Interviewer: How does a nanobody grip a surface rich in charged and polar side chains, with little exposed hydrocarbon? That is the problem at this site on a DUF3060 domain-containing protein from Tahibacter sp.

The target sequence is: MPARAGTLTDPATGATCTDRQDVLITRDDFRLVLDGVCGKVTIRASKGSLNVDEVTSIQVVGSGVTVLNQKVGTLTVEGSNNMLNMTEVGEAIVAGDNNTLLGDAYGRVHFRGKNNTVNSSNKPETVDEGSGNRVM

The starting nanobody is: QVQLQESGGGLVQAGGSLRLSCAASGSIYRLLTMDWDRQAPGKQRELVATIASYGITYYADSVKGRFTISRDNAKNTVYLQMNSLKPEDTAVYYCNANVLLPDGHAEDYWGQGTQVTVSS

Modelled complex:
């Protein structure tokens, strides 16, 4: 089944999501600021940065990525060495390694990888199926 | 290796109700975000409802107050309760799930769709 119509694939910086458009990022070394409320954001690329306000979900497959985000329902991190500078996160699932997740409020954190750190202002519900992970 | 199967579509009079189901099977560690989309003839596919893995739902404005998305994690199933149906709701409804696989990778899967026809 193809992607939902209206998916923004590798958009120019400053593009606007409308009506929860999905976003797919495939080009390494990206540097993007997106406006509006996005749907599912999938980052298959590495070595880049994304600033996005409100999204339904973010999936980081790549490594060496920095994300700045105000609000997300589900955050999935599969790659390694990513910096997730969040604000409100419903649930984070961290399958990769050496990731750093910052933010004000995480509802739930599920670690499956190694040596990840979550530093949040609250104390989230935590499930740790990995090793070396910290909630500070 | 994951399959989604929609059911519950059919023909119904305006004002009536239907309940769609979408069951996921295969090598699944956990279902994450699950969606219902629809596509009417000659139109682009649109998001109808989303249910996240943790406590969050979203609805398109055209269905708010009439449709309810829910999930049964034990059965790996998502539902769409559709009330007060209108002819404009006529479409093929597709289920989408973001599935966390046992290896830690998450991937999207789509069903083949189920037809909903609302007669006036």
């Amino acid at each position: 089944m193809p992607a939902r119509a209206g998916t923004l694939t590798d958009p120019a910086t400053g593009a606007t999501c409308t009506d929860r458009q999905d976003v797919l990022i495939t080009r390494d070394d990206f540097r993007l600021v997106l406006d509006g409320v996005c749907g599912k954001v999938t980052i298959r690329a590495s070595k880049g940065s994304l600033n996005v306000d409100e999204v339904t979900s973010i999936q980081v497959v790549g490594s060496g990525v920095t994300v700045l985000n105000q609000k997300v329902g589900t955050l999935t991190v599969e790659g390694s060495n990513n910096m997730l500078n969040m604000t409100e996160v419903g649930e984070a699932i961290v399958a990769g390694d050496n990731n750093t997740l910052l933010g004000d409020a995480y509802g739930r954190v599920h670690f499956r990888g190694k040596n990840n750190t979550v530093n949040s202002s609250n104390k989230p519900e935590t499930v740790d199926e990995g090793s070396g992970n910290r909630v500070m | 290796q994951v399959q989604l199967q929609e059911s519950g579509g059919g023909l119904v009079q305006a004002g009536g109700s239907l309940r769609l189901s979408c069951a996921a099977s295969g090598s699944i560690y956990r279902l994450l975000t699950m969606d219902w989309d629809r596509q009417a003839p000659g139109k682009q596919r649109e998001l109808v409802a989303t249910i996240a893995s943790y406590g969050i739902t979203y609805y398109a404005d055209s269905v708010k107050g009439r449709f309810t998305i829910s999930r049964d994690n034990a059965k790996n199933t998502v539902y769409l309760q559709m009330n007060s149906l209108k002819p404009e709701d006529t479409a093929v409804y597709y289920c989408n799930a973001n599935v966390l696989l046992p290896d830690g990778h998450a991937e999207d899967y789509w069903g083949q769709g189920t037809q909903v026809t609302v007669s006036s």

Designer: Burying polar groups strips away their water, so a binder must offer them new partners. All structures and binding effects here are computed, and only experiments could confirm them. Numbering is sequential along each chain, not by an antibody scheme.

Interviewer: In the binder's CDR2, Ser53 hydrogen-bonds to target Thr74 and Glu91. What does S53T do?

Designer: Predicted binding is about the same, so the starting design stays. Threonine keeps both partners, probably because it retains the hydroxyl.

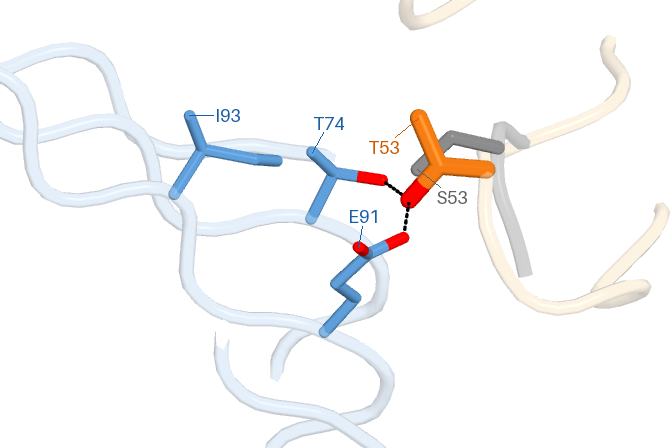
S53T is shown with the old side chain gray, the new one orange, and target Thr74, Glu91 and Ile93 blue. Here and below, any dashes link polar atoms that lie close in one sampled model; the discussion ignores those that don't recur across predictions.

Interviewer: And Y54M? Binder Tyr54 lies against target Gly90, Glu91, Gly107 and Arg108.

Designer: It is predicted to strengthen binding and becomes the best design so far. Methionine rests on target Glu91 and Arg108, so added contacts don't explain the gain. A flexible chain may fit there more easily than a rigid ring.

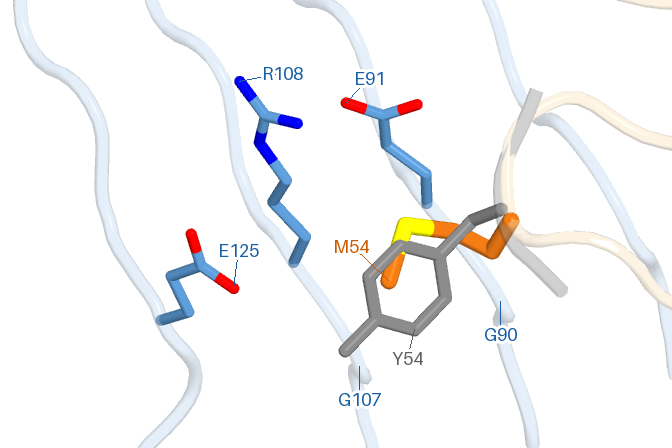
Y54M is shown with target Gly90, Glu91, Gly107 and Arg108.

Interviewer: What about A52D+S53T+Y58W in CDR2? Binder Ala52 touches target Gly73, Ser53 bonds as before, and Tyr58 meets target Arg20 and Thr56.

Designer: The calculation favors this design, and all three edits carry forward. Asp52 only grazes target Gly73 and Thr74, Thr53 keeps serine's partners, and Trp58 lies against target Arg20. A broad indole may suit arginine's flat cation, but no edit can be credited alone.

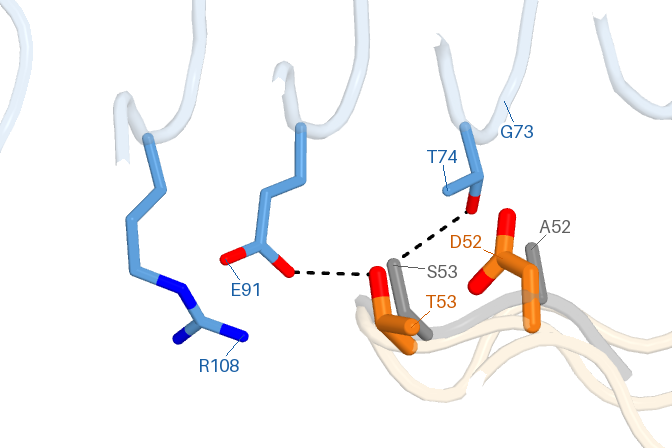
S53T and A52D appear beside target Gly73, Thr74 and Glu91.

Interviewer: Then T53S+M54F+W58Y? Binder Thr53 and Trp58 have those contacts, and Met54 now spans target Gly90, Glu91, Gly107 and Arg108.

Designer: That is a poorer predicted binder, and it is dropped. Each replacement keeps its predecessor's partners, so the contacts leave the decline unexplained.

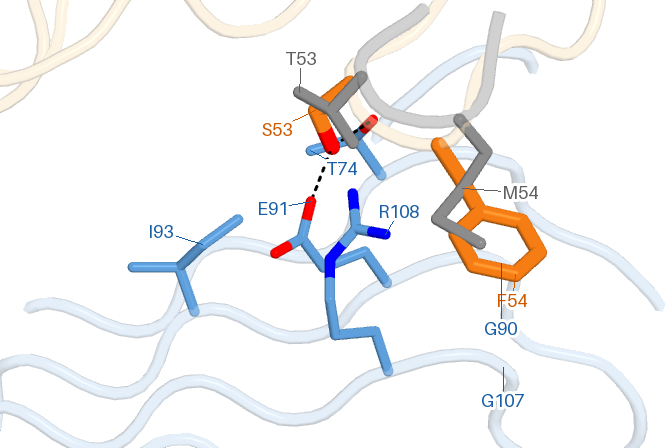
M54F and T53S appear with target Thr74, Glu91 and Arg108.

Interviewer: How does D52I+G104M fare? Binder Asp52 grazes target Gly73 and Thr74, while Gly104 in CDR3 skims target Glu78, Ala95 and Arg112.

Designer: It is expected to reduce affinity sharply. Ile52 meets target Gly73 and Met104 meets target Arg112, but binder Leu101 loses its backbone hydrogen bond to that arginine, and binder Met54 loses some packing. Either edit might displace its loop.

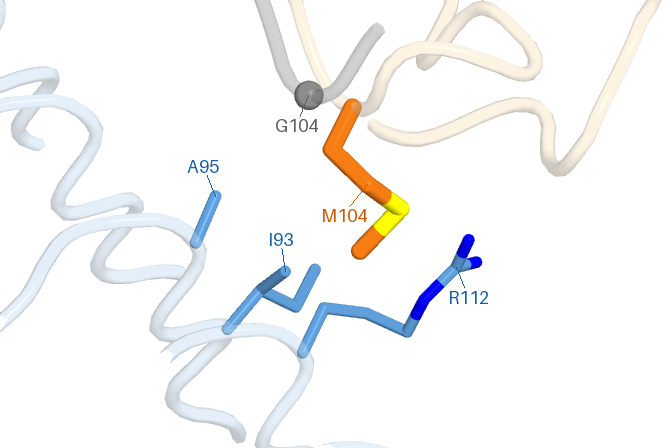
G104M is drawn with target Ile93, Ala95 and Arg112.

Interviewer: Consider Y29S+M54F+W58Y. In CDR1, Tyr29 lies on target His110 and Arg112 and hydrogen-bonds to target Glu129. Met54 covers the patch around target Glu91, and Trp58 touches target Arg20.

Designer: This design is inferior by the score. Ser29 hydrogen-bonds to target Arg112 but lacks the ring's contacts, Phe54 no longer touches target Glu91, and Tyr58 stays on target Arg20. Lost packing may contribute, though the edits can't be separated.

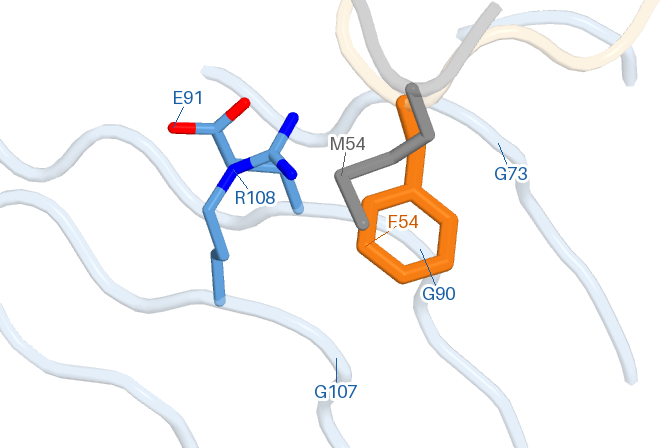
M54F is drawn with target Gly90, Glu91, Gly107 and Arg108.

Interviewer: What of T33Y+D52N+L100D? All three old residues make only light contact: Thr33 in CDR1 with target Thr56, Ser57 and Thr74, Asp52 with target Gly73 and Thr74, and Leu100 in CDR3 with target Ile93 and Arg112.

Designer: The calculation strongly disfavors it and finds no reliable bound arrangement. Crowding by tyrosine or a charge beside target Ile93 could be responsible, but both are guesses.

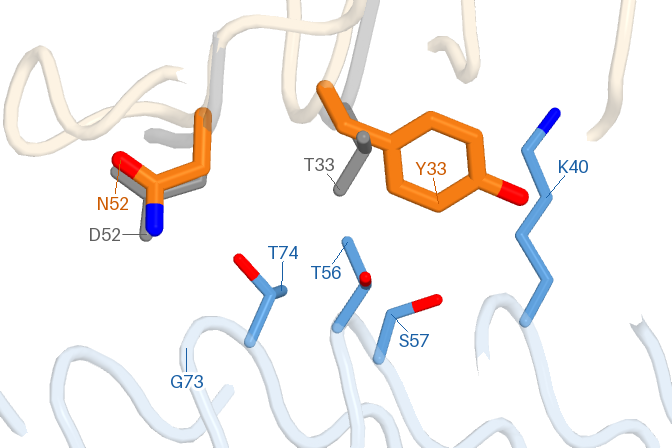
T33Y and D52N are shown with target Thr56, Ser57, Gly73 and Thr74.

Interviewer: And M54Y alone, where methionine covers target Gly90, Glu91, Gly107 and Arg108?

Designer: Restoring tyrosine is predicted to weaken binding. The ring keeps those contacts except target Glu91. Since the original tyrosine touches that glutamate and also trails methionine, overall fit seems a likelier reason than one contact.

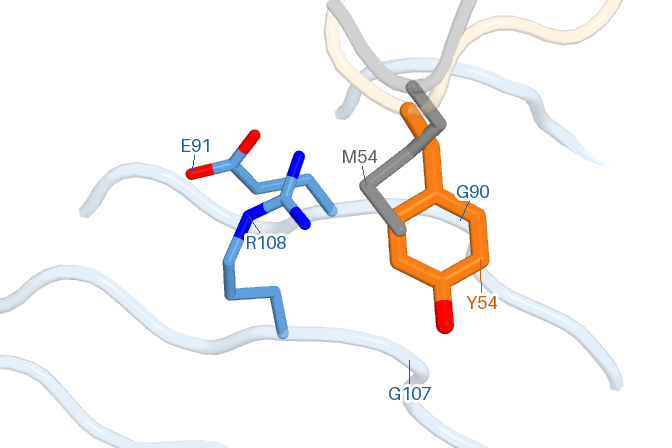
M54Y appears beside target Gly90, Glu91, Gly107 and Arg108.

Interviewer: In CDR3, the backbone of Pro102 hydrogen-bonds to target Arg112. What happens with P102D?

Designer: Expected affinity hardly moves, and proline stays. Aspartate keeps the backbone bond without forming a salt bridge, suggesting that the main chain does the work here.

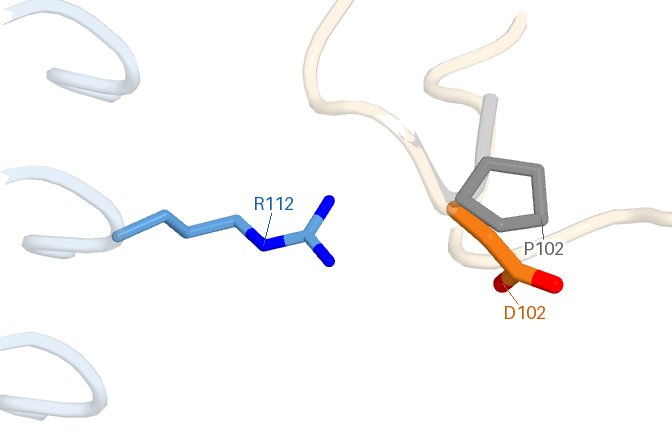
P102D is shown with target Arg112.

Interviewer: How about Y29S+M54Y+H105Y? Binder Tyr29 contacts target His110, Arg112 and Glu129, Met54 covers its usual patch, and His105 in CDR3 touches and hydrogen-bonds to target Glu78.

Designer: It is a far poorer predicted binder, with a placement too uncertain for reading contacts. M54Y is unfavorable alone, but the share of the other edits is unknown.

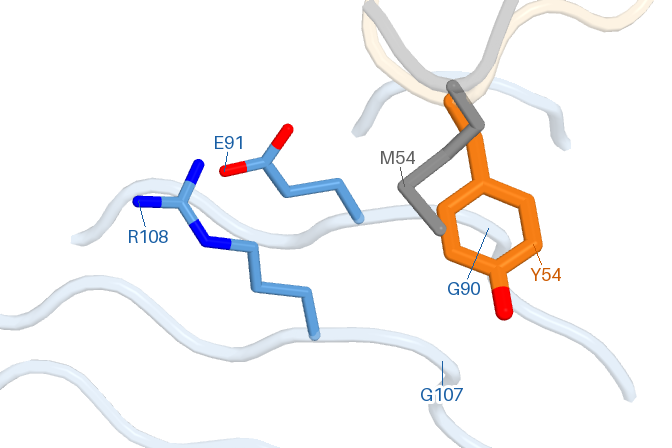
M54Y is drawn near target Gly90, Glu91, Gly107 and Arg108.

Interviewer: E107D+Y109T changes two CDR3 residues with no lasting target contact. What follows?

Designer: The calculation sees little difference, and neither edit is kept. The replacements don't engage the target either, which probably explains the tolerance.

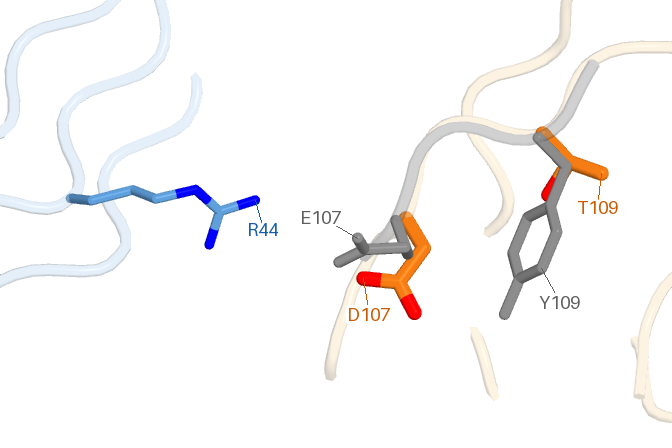
E107D and Y109T appear with target Arg44.

Interviewer: What does G104L do, where glycine skims target Glu78, Ala95 and Arg112?

Designer: It is expected to reduce affinity. Leucine presses against target Ala95 and Arg112, while binder Leu101 and Pro102 both lose their backbone bonds to that arginine. Together with the Met104 design, this suggests that bulk here disturbs a loop shape that glycine permits.

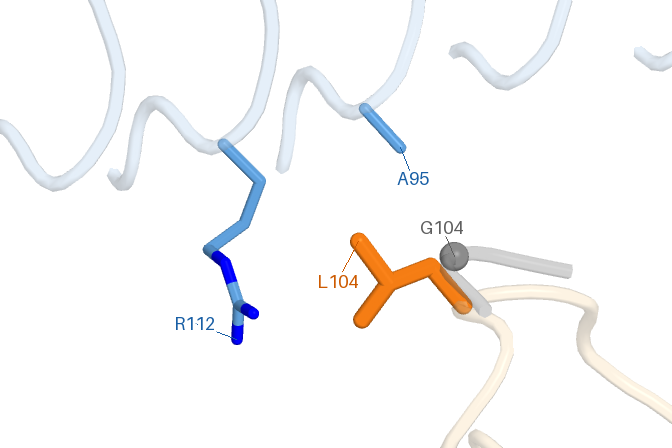
G104L is shown beside target Ala95 and Arg112.

Interviewer: And Y29D, replacing the tyrosine that contacts target His110, Arg112 and Glu129?

Designer: The two are about level by the score, so tyrosine remains. Asp29 forms a salt bridge with target Arg112, which may offset the loss of the ring's contacts and of binder Leu101's backbone bond.

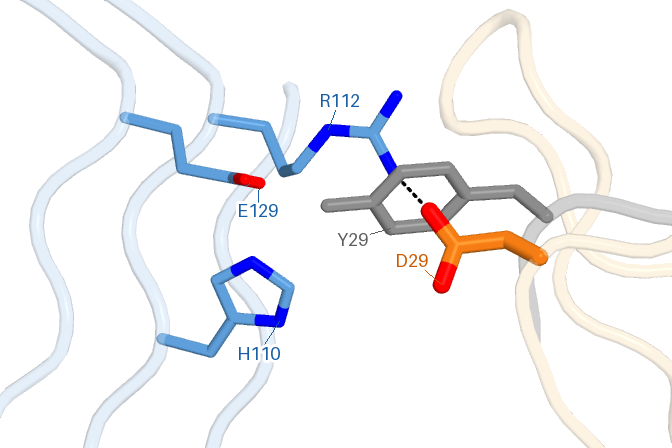
Y29D is drawn with target His110, Arg112 and Glu129.

Interviewer: Take R30P+L32I+E107G. In CDR1, Arg30 forms a salt bridge with target Glu91 and a hydrogen bond with target His110, close to the like charge of target Arg108. Binder Leu32 brushes target Thr76 and Ile93, and binder Glu107 has no stable partner.

Designer: This is predicted to weaken binding greatly, and no dependable complex emerges. Proline removes the charge and restricts the backbone, making it a plausible cause, though it isn't isolated.

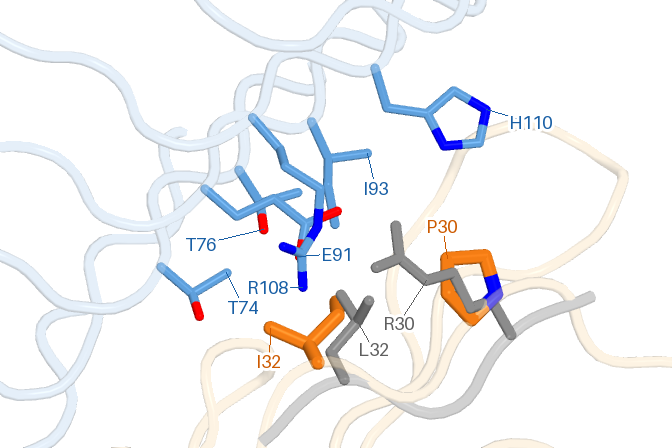
R30P and L32I appear with target Thr76, Glu91, Ile93 and His110.

Interviewer: What about Y109F, at a binder tyrosine without persistent target contact?

Designer: Predicted binding is essentially unchanged, and the edit is left out. Phenylalanine just reaches target Met1, and the missing hydroxyl apparently matters little.

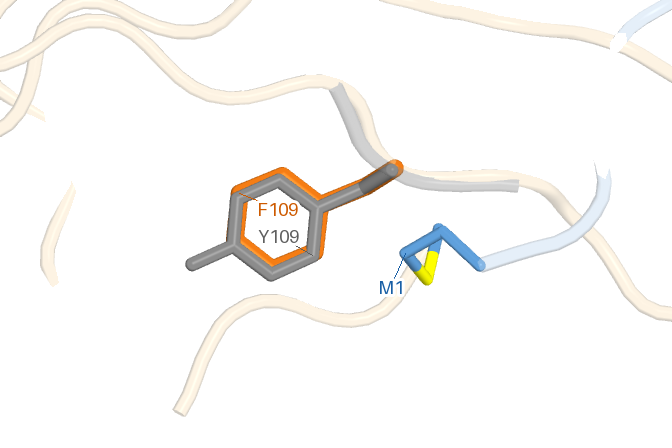
Y109F is shown with target Met1.

Interviewer: And T33S+L100V+A106T? Binder Thr33 sits loosely by target Thr56, Ser57 and Thr74, and Leu100 by target Ile93 and Arg112. In CDR3, Ala106 bonds through its backbone to target Gln59 and Glu78.

Designer: It is far inferior by the score. Thr106 keeps those bonds and adds contacts with the same partners, while Ser33 and Val100 touch the target only lightly. In CDR2, Thr53 loses its bond to target Thr74, and Met54 leaves target Gly107 and Arg108. The binder may shift as a whole, paying elsewhere for local gains.

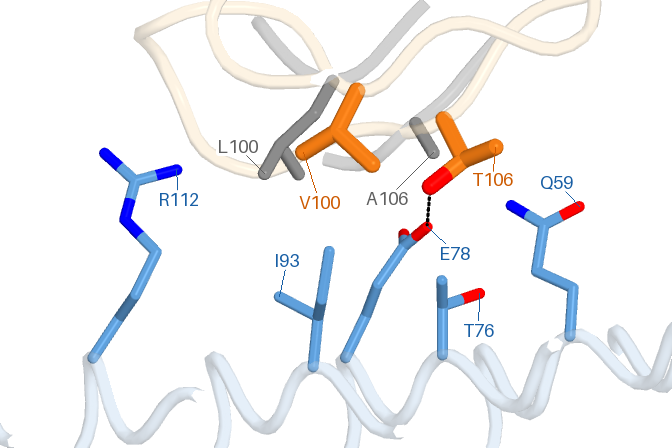
A106T and L100V are drawn with target Gln59, Glu78, Ile93 and Arg112.

Interviewer: How does D35S+L100W fare? Asp35 in CDR1 forms salt bridges with target Arg4 and Lys40, and Leu100 brushes target Ile93 and Arg112.

Designer: It is expected to enhance affinity, and both edits are kept. Ser35 trades the salt bridges for a hydrogen bond to target Arg4, while Trp100 spreads across target Ile93, Ala95, His110 and Arg112. The indole plausibly fills space that leucine leaves open, although serine may also contribute.

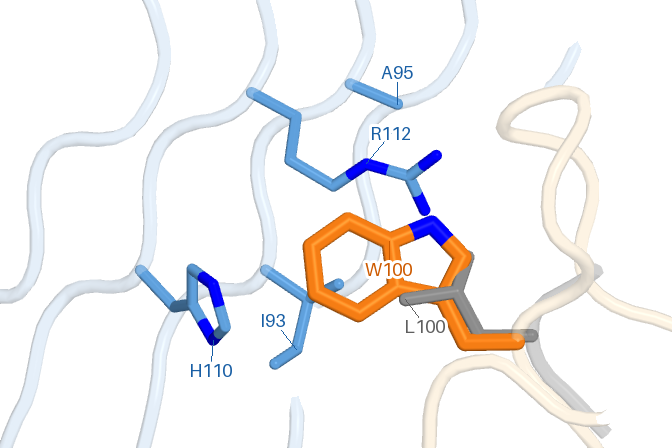
L100W appears with target Ile93, Ala95, His110 and Arg112.

Interviewer: Which design is best overall?

Designer: The one carrying D35S+A52D+S53T+Y54M+Y58W+L100W. It is a far better predicted binder than the start, with a confidently modelled interface.

Its sequence is: QVQLQESGGGLVQAGGSLRLSCAASGSIYRLLTMSWDRQAPGKQRELVATIDTMGITWYADSVKGRFTISRDNAKNTVYLQMNSLKPEDTAVYYCNANVWLPDGHAEDYWGQGTQVTVSS

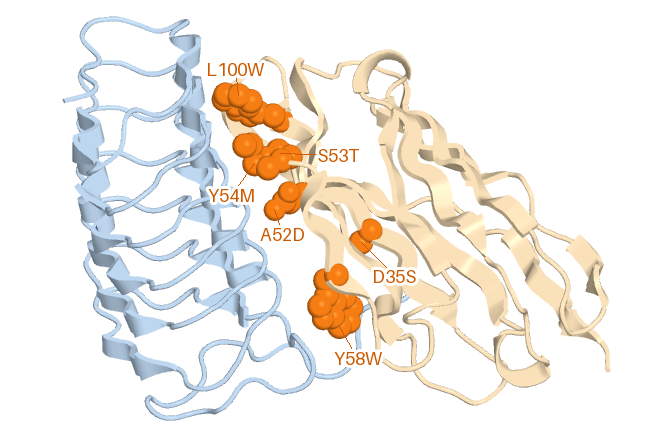
The final complex shows the target in pale blue, the binder in pale orange, and the changed side chains as orange spheres.

Interviewer: So what does this target want from a binder?

Designer: The predictions favor well-fitted packing amid polar contacts. The clearest preference is flexible methionine over tyrosine at binder position 54, against target Glu91 and Arg108. Large aromatics are favored at 100, over target Ile93, and at 58, beside target Arg20, though only as parts of combined edits, like Ser35 and Asp52. Position 53 accepts either small hydroxyl side chain, and 29 either tyrosine or aspartate.

The favored design also keeps its charge pairs: binder Arg30 with target Glu91, binder Asp108 with target Lys40, and binder Asp37 with target Arg4, which framework Leu47 and Trp110 also touch. The backbones of binder Leu101 and Pro102 hold target Arg112, and that of binder Ala106 holds target Gln59 and Glu78.

The predictions argue against rings at binder position 54 and bulk in place of Gly104. More tentatively, since these come only in combinations, they discourage proline at 30 and small or acidic side chains at 100.